# Designing a minibinder for a DUF4314 protein

A loop tyrosine, close to a pair of aspartates, marks the binding site on the target, a DUF4314 domain-containing protein from Bacillota. The binder is an 84-residue miniprotein. All structures and binding outcomes here are computed predictions, not measurements.

Target sequence: MKQIHPGMLKQLRDYYKPGTRVMLVRMDDPYSKLQPGDSGTVSFIDDTGTVFVNWDSGSSLGVVFGIDEIRKIEE

Starting binder: MLREIVRELLSQYKGFEEEKDGSFVIRKGKNELRFFIDKEGNVQARIYRKGFSFPRRWAIAKKSVEEIKDKVRQIVEAFLEEPQ

Predicted complex (target, then binder):
Amino acid sequence: MKQIHPGMLKQLRDYYKPGTRVMLVRMDDPYSKLQPGDSGTVSFIDDTGTVFVNWDSGSSLGVVFGIDEIRKIEE
Amino acid sequence: MLREIVRELLSQYKGFEEEKDGSFVIRKGKNELRFFIDKEGNVQARIYRKGFSFPRRWAIAKKSVEEIKDKVRQIVEAFLEEPQ
Repeated sequence: MKQIHPGMLKQLRDYYKPGTRVMLVRMDDPYSKLQPGDSGTVSFIDDTGTVFVNWDSGSSLGVVFGIDEIRKIEE
Repeated sequence: MLREIVRELLSQYKGFEEEKDGSFVIRKGKNELRFFIDKEGNVQARIYRKGFSFPRRWAIAKKSVEEIKDKVRQIVEAFLEEPQ
């Protein structure tokens, strides 16, 4: 359950390089203060495939691939 | 040392425990907040909740002690403020 396929991990790391700007699409969780449309900068992706983001709001909340949803933005 | 700084900060909260594997835990009800230093040297936090199959996760990759302390404090307070 906690393991991610190595090929998917590589694809995530290639797509969401550190410094990539992203926007939150969906994260339905009571511990999250983020809203859809909030923007941030990718920090790194750990071995579990979690995309950690430095959100502009100041949050360091990670995005769990397959559960939460983000989208790249070009700015 | 970063680990000691995080431990001292977390030890101020009710429900604080230190695990044998070096991770720090704050328990509230059926939920727990865990902090650990990953193998890359980042401070990671995870909130485990009854009824959820995945933990909510944070990572603090910044090197400033002040930034780390601020982020850790924010995560703990969010954890303690939410029901369950």

At the start, the binder's fifth strand runs along target Ser60 to Gly62, its fourth strand meets target Phe44 and Phe52, and several of its side chains surround target Tyr31. Each variant is made from and compared with the baseline, the best design so far. All mutations are in the binder.

## The strands and their surroundings

Q: What happens with phenylalanine in place of Ile47 and tryptophan in place of Arg57?

A: Predicted affinity falls sharply. In the baseline, Ile47 on the fourth strand touches target Tyr31, while Arg57 on the fifth hydrogen-bonds to target Thr48 and Thr50. The variant cannot be placed reliably. Either ring may be too bulky, but their effects are not separable.

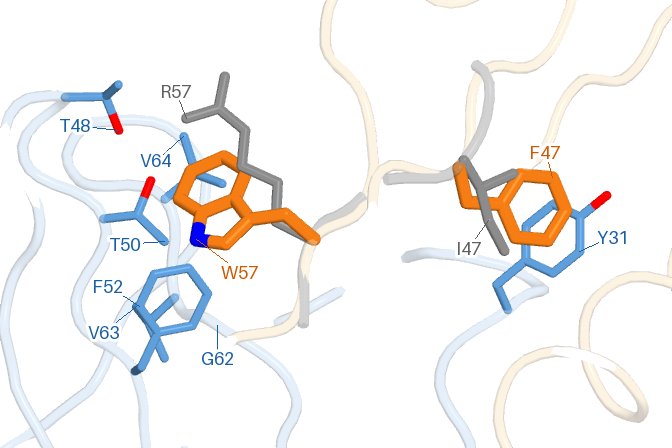
Phenylalanine in place of Ile47 and tryptophan in place of Arg57, overlaid on the earlier pose near target Tyr31, Thr48 and Thr50, with old side chains gray, new ones orange and target residues blue. Throughout, dashed lines are the polar contacts of just the one model drawn; a bond that most other predictions lack is treated as absent in the text.

Q: What about methionine in place of Gln44 and arginine in place of Phe79?

A: This is a much better predicted binder and becomes the baseline. On the fourth strand, Gln44 touched target Phe52; the flexible, nonpolar methionine also reaches target Phe44. On the second helix, Arg79 keeps contact with target Tyr31 and adds a salt bridge to target Asp29. Either mutation could account for the gain.

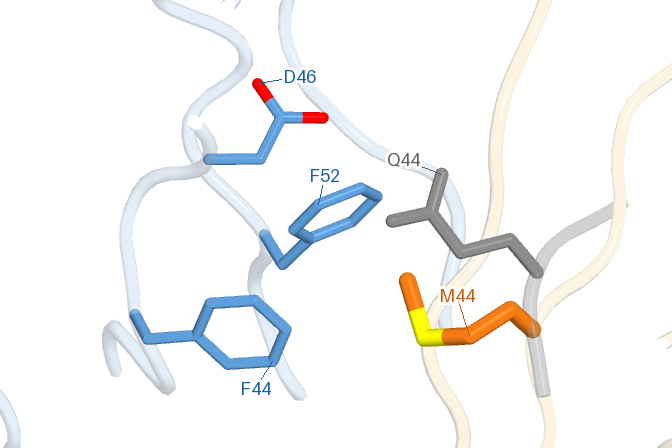
Methionine in place of Gln44, beside target Phe44, Asp46 and Phe52.

Q: How does the binder fare with aspartate in place of Arg57 and methionine in place of Pro83?

A: Predicted affinity is far lower. Arg57 lay against target Thr48, Thr50 and Phe52, and Pro83, in the tail, against target Tyr31. No dependable complex emerges; a short, negative side chain may be unwelcome near target Asp46.

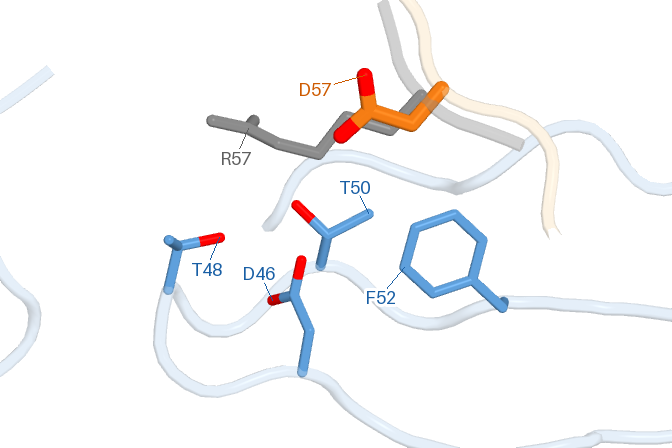
Aspartate in place of Arg57, near target Asp46, Thr48, Thr50 and Phe52.

Q: What follows from leucine in place of Met44 and tyrosine in place of the binder's Phe52?

A: Predicted affinity falls steeply. Leucine loses methionine's hold on target Phe44 and Phe52, perhaps because its branched chain has less reach. The binder's loop residue Phe52 only grazed target Tyr31, and its replacement finds no lasting partner.

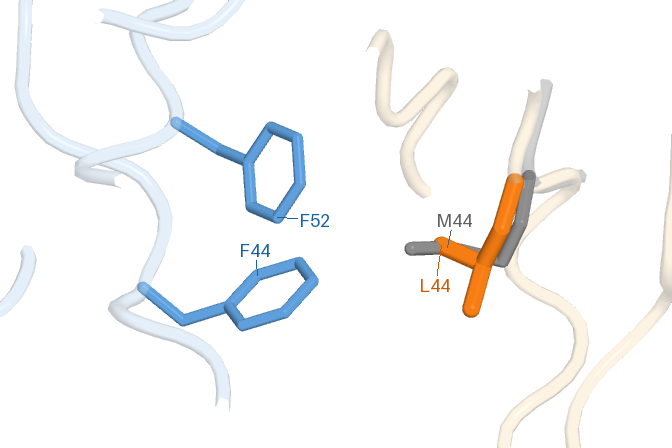
Leucine in place of Met44, with target Phe44 and Phe52.

Q: What does tyrosine in place of Arg56 do?

A: It makes a far poorer predicted binder, with no trustworthy pose. This fifth-strand arginine formed salt bridges with target Asp29 and Asp68 and a hydrogen bond to the backbone of target Asp28. A neutral ring probably cannot satisfy that acidic cluster.

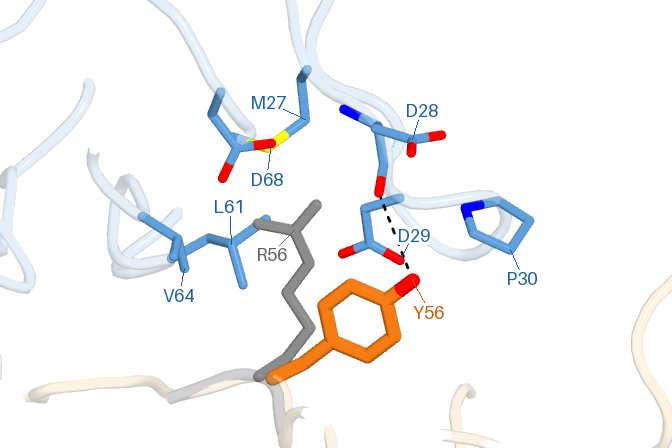
Tyrosine in place of Arg56, among target Asp28, Asp29, Leu61 and Asp68.

Q: And serine in place of Gln74, with phenylalanine in place of Pro83?

A: Predicted affinity is much lower. Gln74, on the second helix, brushed target Gly58, and Pro83 rested on target Tyr31; neither replacement keeps a steady contact. Binder Arg56 also loses its hydrogen bond to target Asp28, suggesting a wider rearrangement.

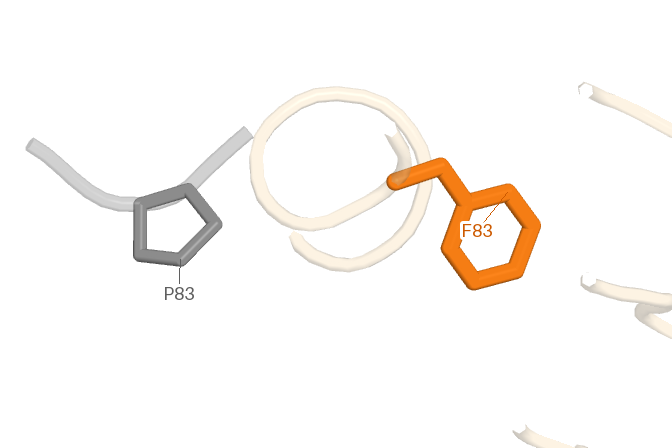
Phenylalanine in place of Pro83, with the old binder overlaid on the new pose.

Q: What comes of methionine in place of Arg56 and asparagine in place of Trp58?

A: Predicted affinity falls a long way, and the binder's position becomes uncertain. Methionine cannot reproduce the salt bridges to target Asp29 and Asp68, and asparagine offers less surface where tryptophan covered target Ser60 and Leu61. Both may contribute.

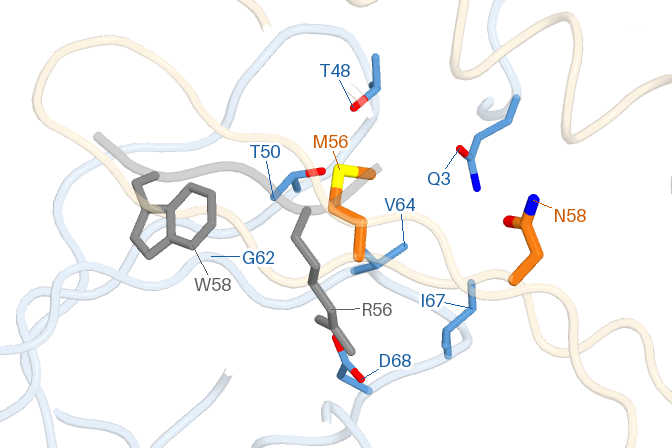
Methionine in place of Arg56 and asparagine in place of Trp58, with target Gly62, Val64 and Asp68.

## Around the tyrosine loop

Q: What is the effect of methionine in place of Glu81?

A: Predicted affinity is about the same, and the baseline stays. This second-helix glutamate only skimmed target Tyr31, and methionine makes no stable contact, so little seems to be at stake.

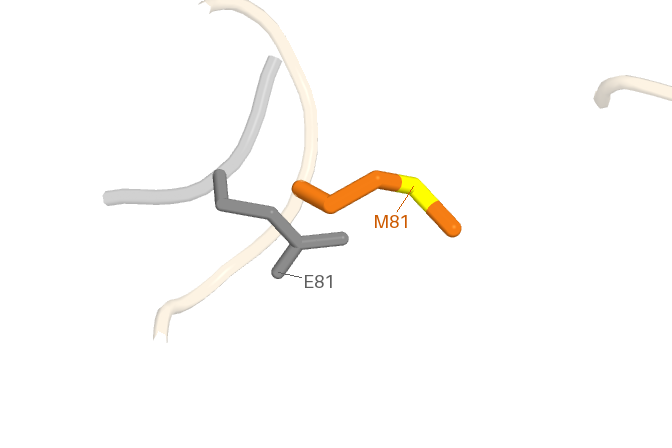
Methionine in place of Glu81, with no target residue close enough to show.

Q: How about isoleucine in place of Arg49?

A: Predicted affinity barely moves, so the arginine is retained. Isoleucine gives up this loop position's hydrogen bond to target Tyr31 but still leans on the ring, while binder Asn42 gains contact with target Phe44. That hydrogen bond appears dispensable.

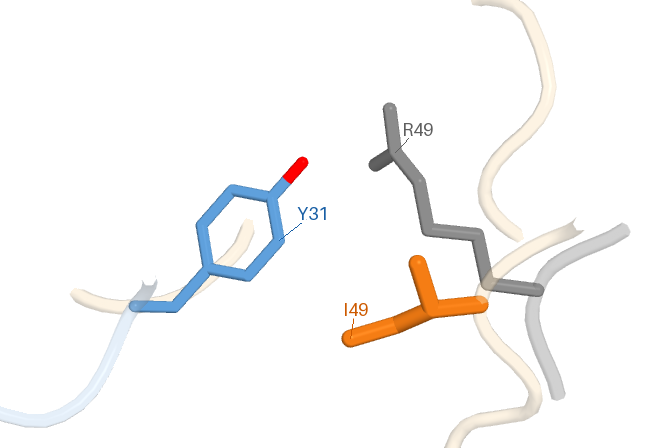
Isoleucine in place of Arg49, beside target Tyr31.

## The paired strand and the rim

Q: What happens with histidine in place of Trp58?

A: Predicted affinity rises, and this variant becomes the baseline. Like tryptophan, histidine sits against target Ser60 and Leu61, but it adds hydrogen bonds to their backbone and to the serine side chain. A compact polar ring seems to suit this edge of the target.

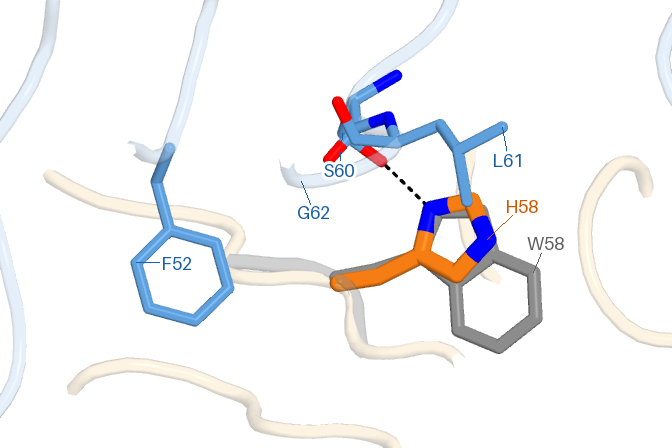
Histidine in place of Trp58, with target Ser60, Leu61 and Gly62.

Q: What do lysine in place of Asn31 and proline in place of Ala78 do?

A: They give a much poorer predicted binder. On the third strand, lysine preserves asparagine's hydrogen bond to target Tyr31. Ala78 hardly reached the target, but proline may distort the second helix, which would fit neighboring Arg79 losing its salt bridge to target Asp29.

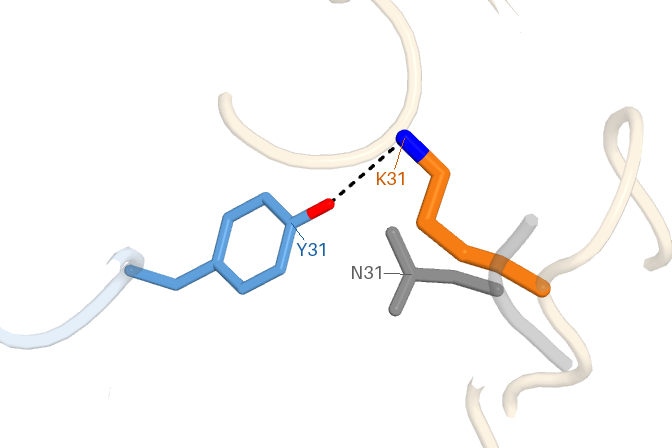
Lysine in place of Asn31, beside target Tyr31.

Q: What about aspartate in place of Lys39?

A: Predicted affinity is essentially unchanged, and the baseline stands. Neither residue makes steady contact with the target from this loop, which probably explains why reversing the charge matters so little.

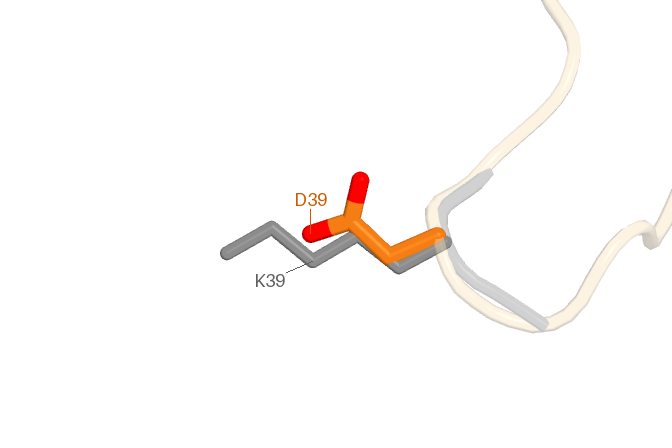
Aspartate in place of Lys39, with no target residue in range.

Q: How does the binder respond to methionine in place of Arg56 and leucine in place of His58?

A: Predicted affinity is far lower, and no reliable binding arrangement appears. These nonpolar side chains can supply neither arginine's salt bridges to target Asp29 and Asp68 nor histidine's hydrogen bonds to target Ser60 and Leu61. Their separate costs are unknown.

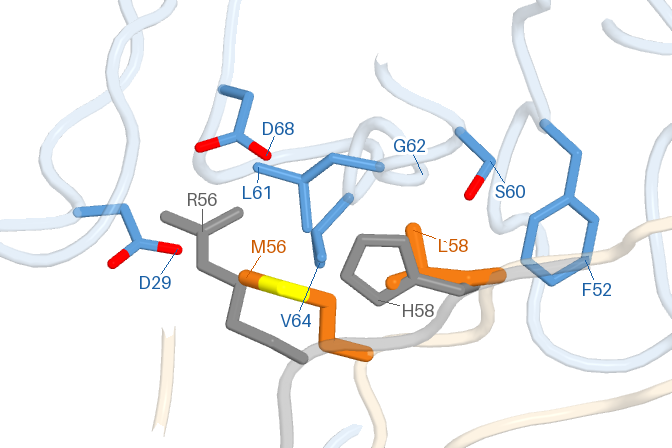
Methionine in place of Arg56 and leucine in place of His58, overlaid on the earlier pose near target Asp29, Ser60, Leu61 and Asp68.

## The helix end and the approach to the fifth strand

Q: What results from glutamate in place of Arg79 and lysine in place of Glu82?

A: Predicted affinity falls. Arg79 paired with target Asp29, and Glu82, just past the helix, hydrogen-bonded to target Tyr31. Neither replacement engages the target, and binder Asn31 and Arg49 also lose their hydrogen bonds to that tyrosine. Repulsion between the new glutamate and target Asp29 may play a part.

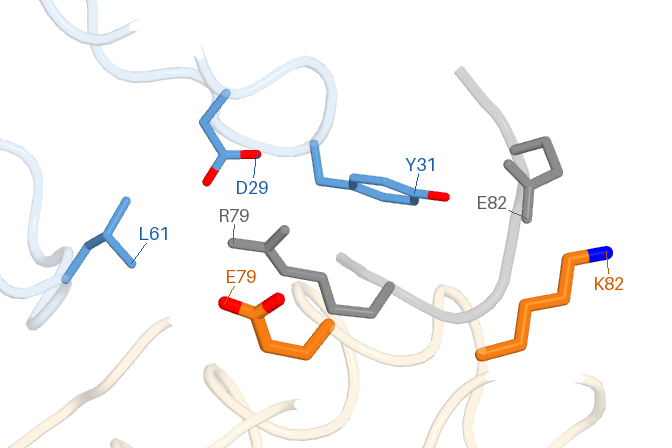
Glutamate in place of Arg79 and lysine in place of Glu82, with target Asp29, Tyr31 and Leu61.

Q: And arginine in place of Phe54, with tyrosine in place of His58?

A: The variant is a far poorer predicted binder. From its loop, Phe54 covered target Val64 and Ile67, whereas arginine reaches only the isoleucine. Tyrosine stays against target Ser60 and Leu61 but lacks histidine's hydrogen bonds. Both losses plausibly matter.

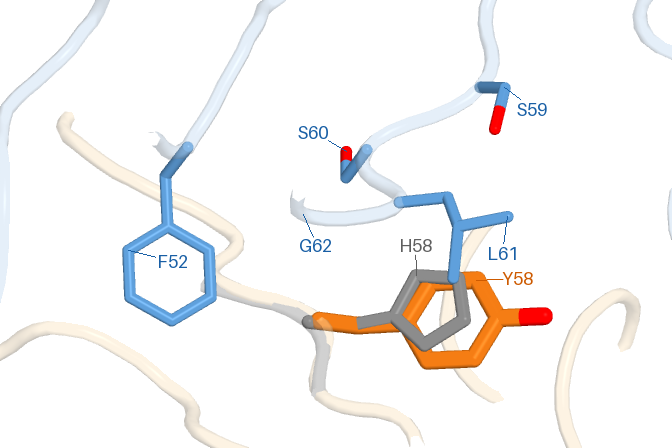
Tyrosine in place of His58, near target Ser59, Ser60 and Leu61.

Q: What follows from isoleucine in place of Phe54 and methionine in place of Glu82?

A: Predicted affinity falls sharply. Isoleucine still meets target Val64 and Ile67, while methionine trades glutamate's hydrogen bond to target Tyr31 for a glancing touch. These modest changes do not fully explain so large a drop.

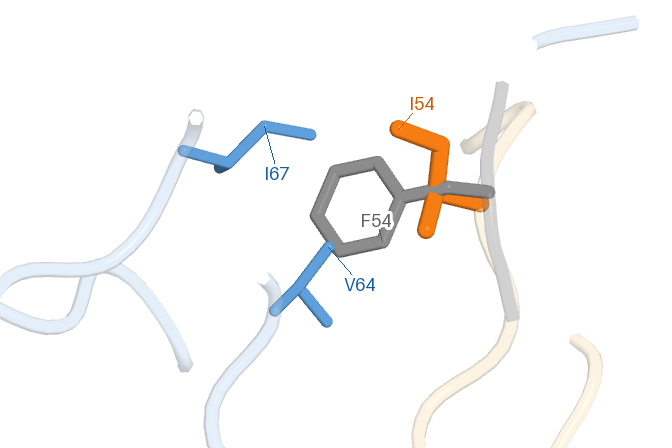
Isoleucine in place of Phe54, beside target Val64 and Ile67.

Q: What happens with aspartate in place of Lys39 and phenylalanine in place of Arg79?

A: Predicted affinity is higher, and both mutations enter the baseline. The aspartate alone made little difference, which points to the restored Phe79, although neither holds a steady target contact. The effect may be indirect: binder Arg49 takes over Arg79's salt bridge to target Asp29, and binder Phe52 settles against target Tyr31.

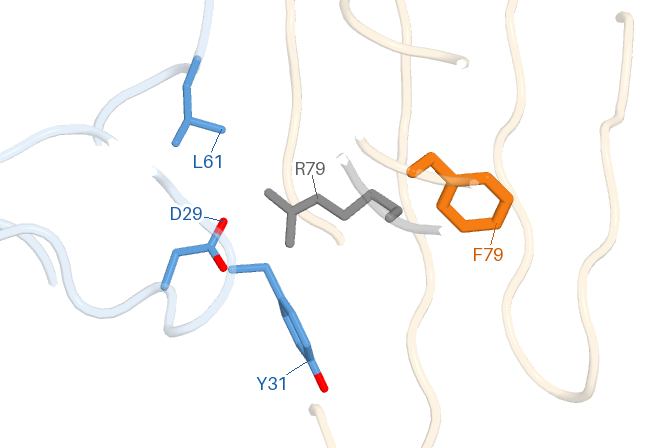
Phenylalanine in place of Arg79, with target Asp29, Tyr31 and Leu61.

Q: What comes of arginine in place of both Phe54 and His58?

A: Predicted affinity is much lower. Arg54 touches target Ile67 but loses target Val64, and its charge is probably ill suited to this nonpolar patch. Arg58 hydrogen-bonds to target Ser59 instead of Ser60 and Leu61, which may be a poor exchange.

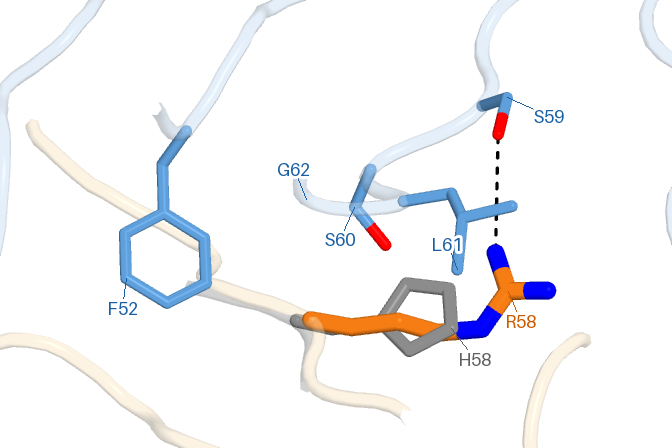
Arginine in place of His58, near target Ser59, Ser60 and Leu61.

## The whole interface

The best design carries aspartate in place of Lys39, methionine in place of Gln44 and histidine in place of Trp58, with position 79 back to its original phenylalanine. It is a far better predicted binder than the start, and its interface is modelled with confidence.

Final binder: MLREIVRELLSQYKGFEEEKDGSFVIRKGKNELRFFIDDEGNVMARIYRKGFSFPRRHAIAKKSVEEIKDKVRQIVEAFLEEPQ

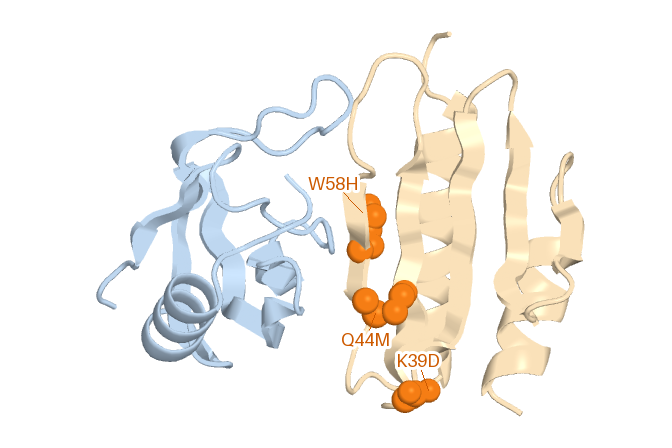
The final complex, with the target pale blue, the binder pale orange and side chains that differ from the start as orange spheres.

The predictions favor a binder whose fifth strand pairs with the backbone of target Gly62. That strand calls for arginine at 56, facing the target's aspartates, and histidine at 58, hydrogen-bonding to target Ser60 and Leu61. Single mutations support both choices.

Paired mutations give less certain support for methionine at 44 across target Phe44 and Phe52, phenylalanine at 54 over target Val64 and Ile67, and arginine at 57 against target Phe52. They also suggest keeping binder Glu82 and Pro83 beside target Tyr31. Binder positions 39, 49 and 81 tolerate the replacements tried.

The predictions argue against removing the charge at binder position 56 and, more tentatively, against a charge at 54, an acid at 57 or 79, or a proline within the second helix.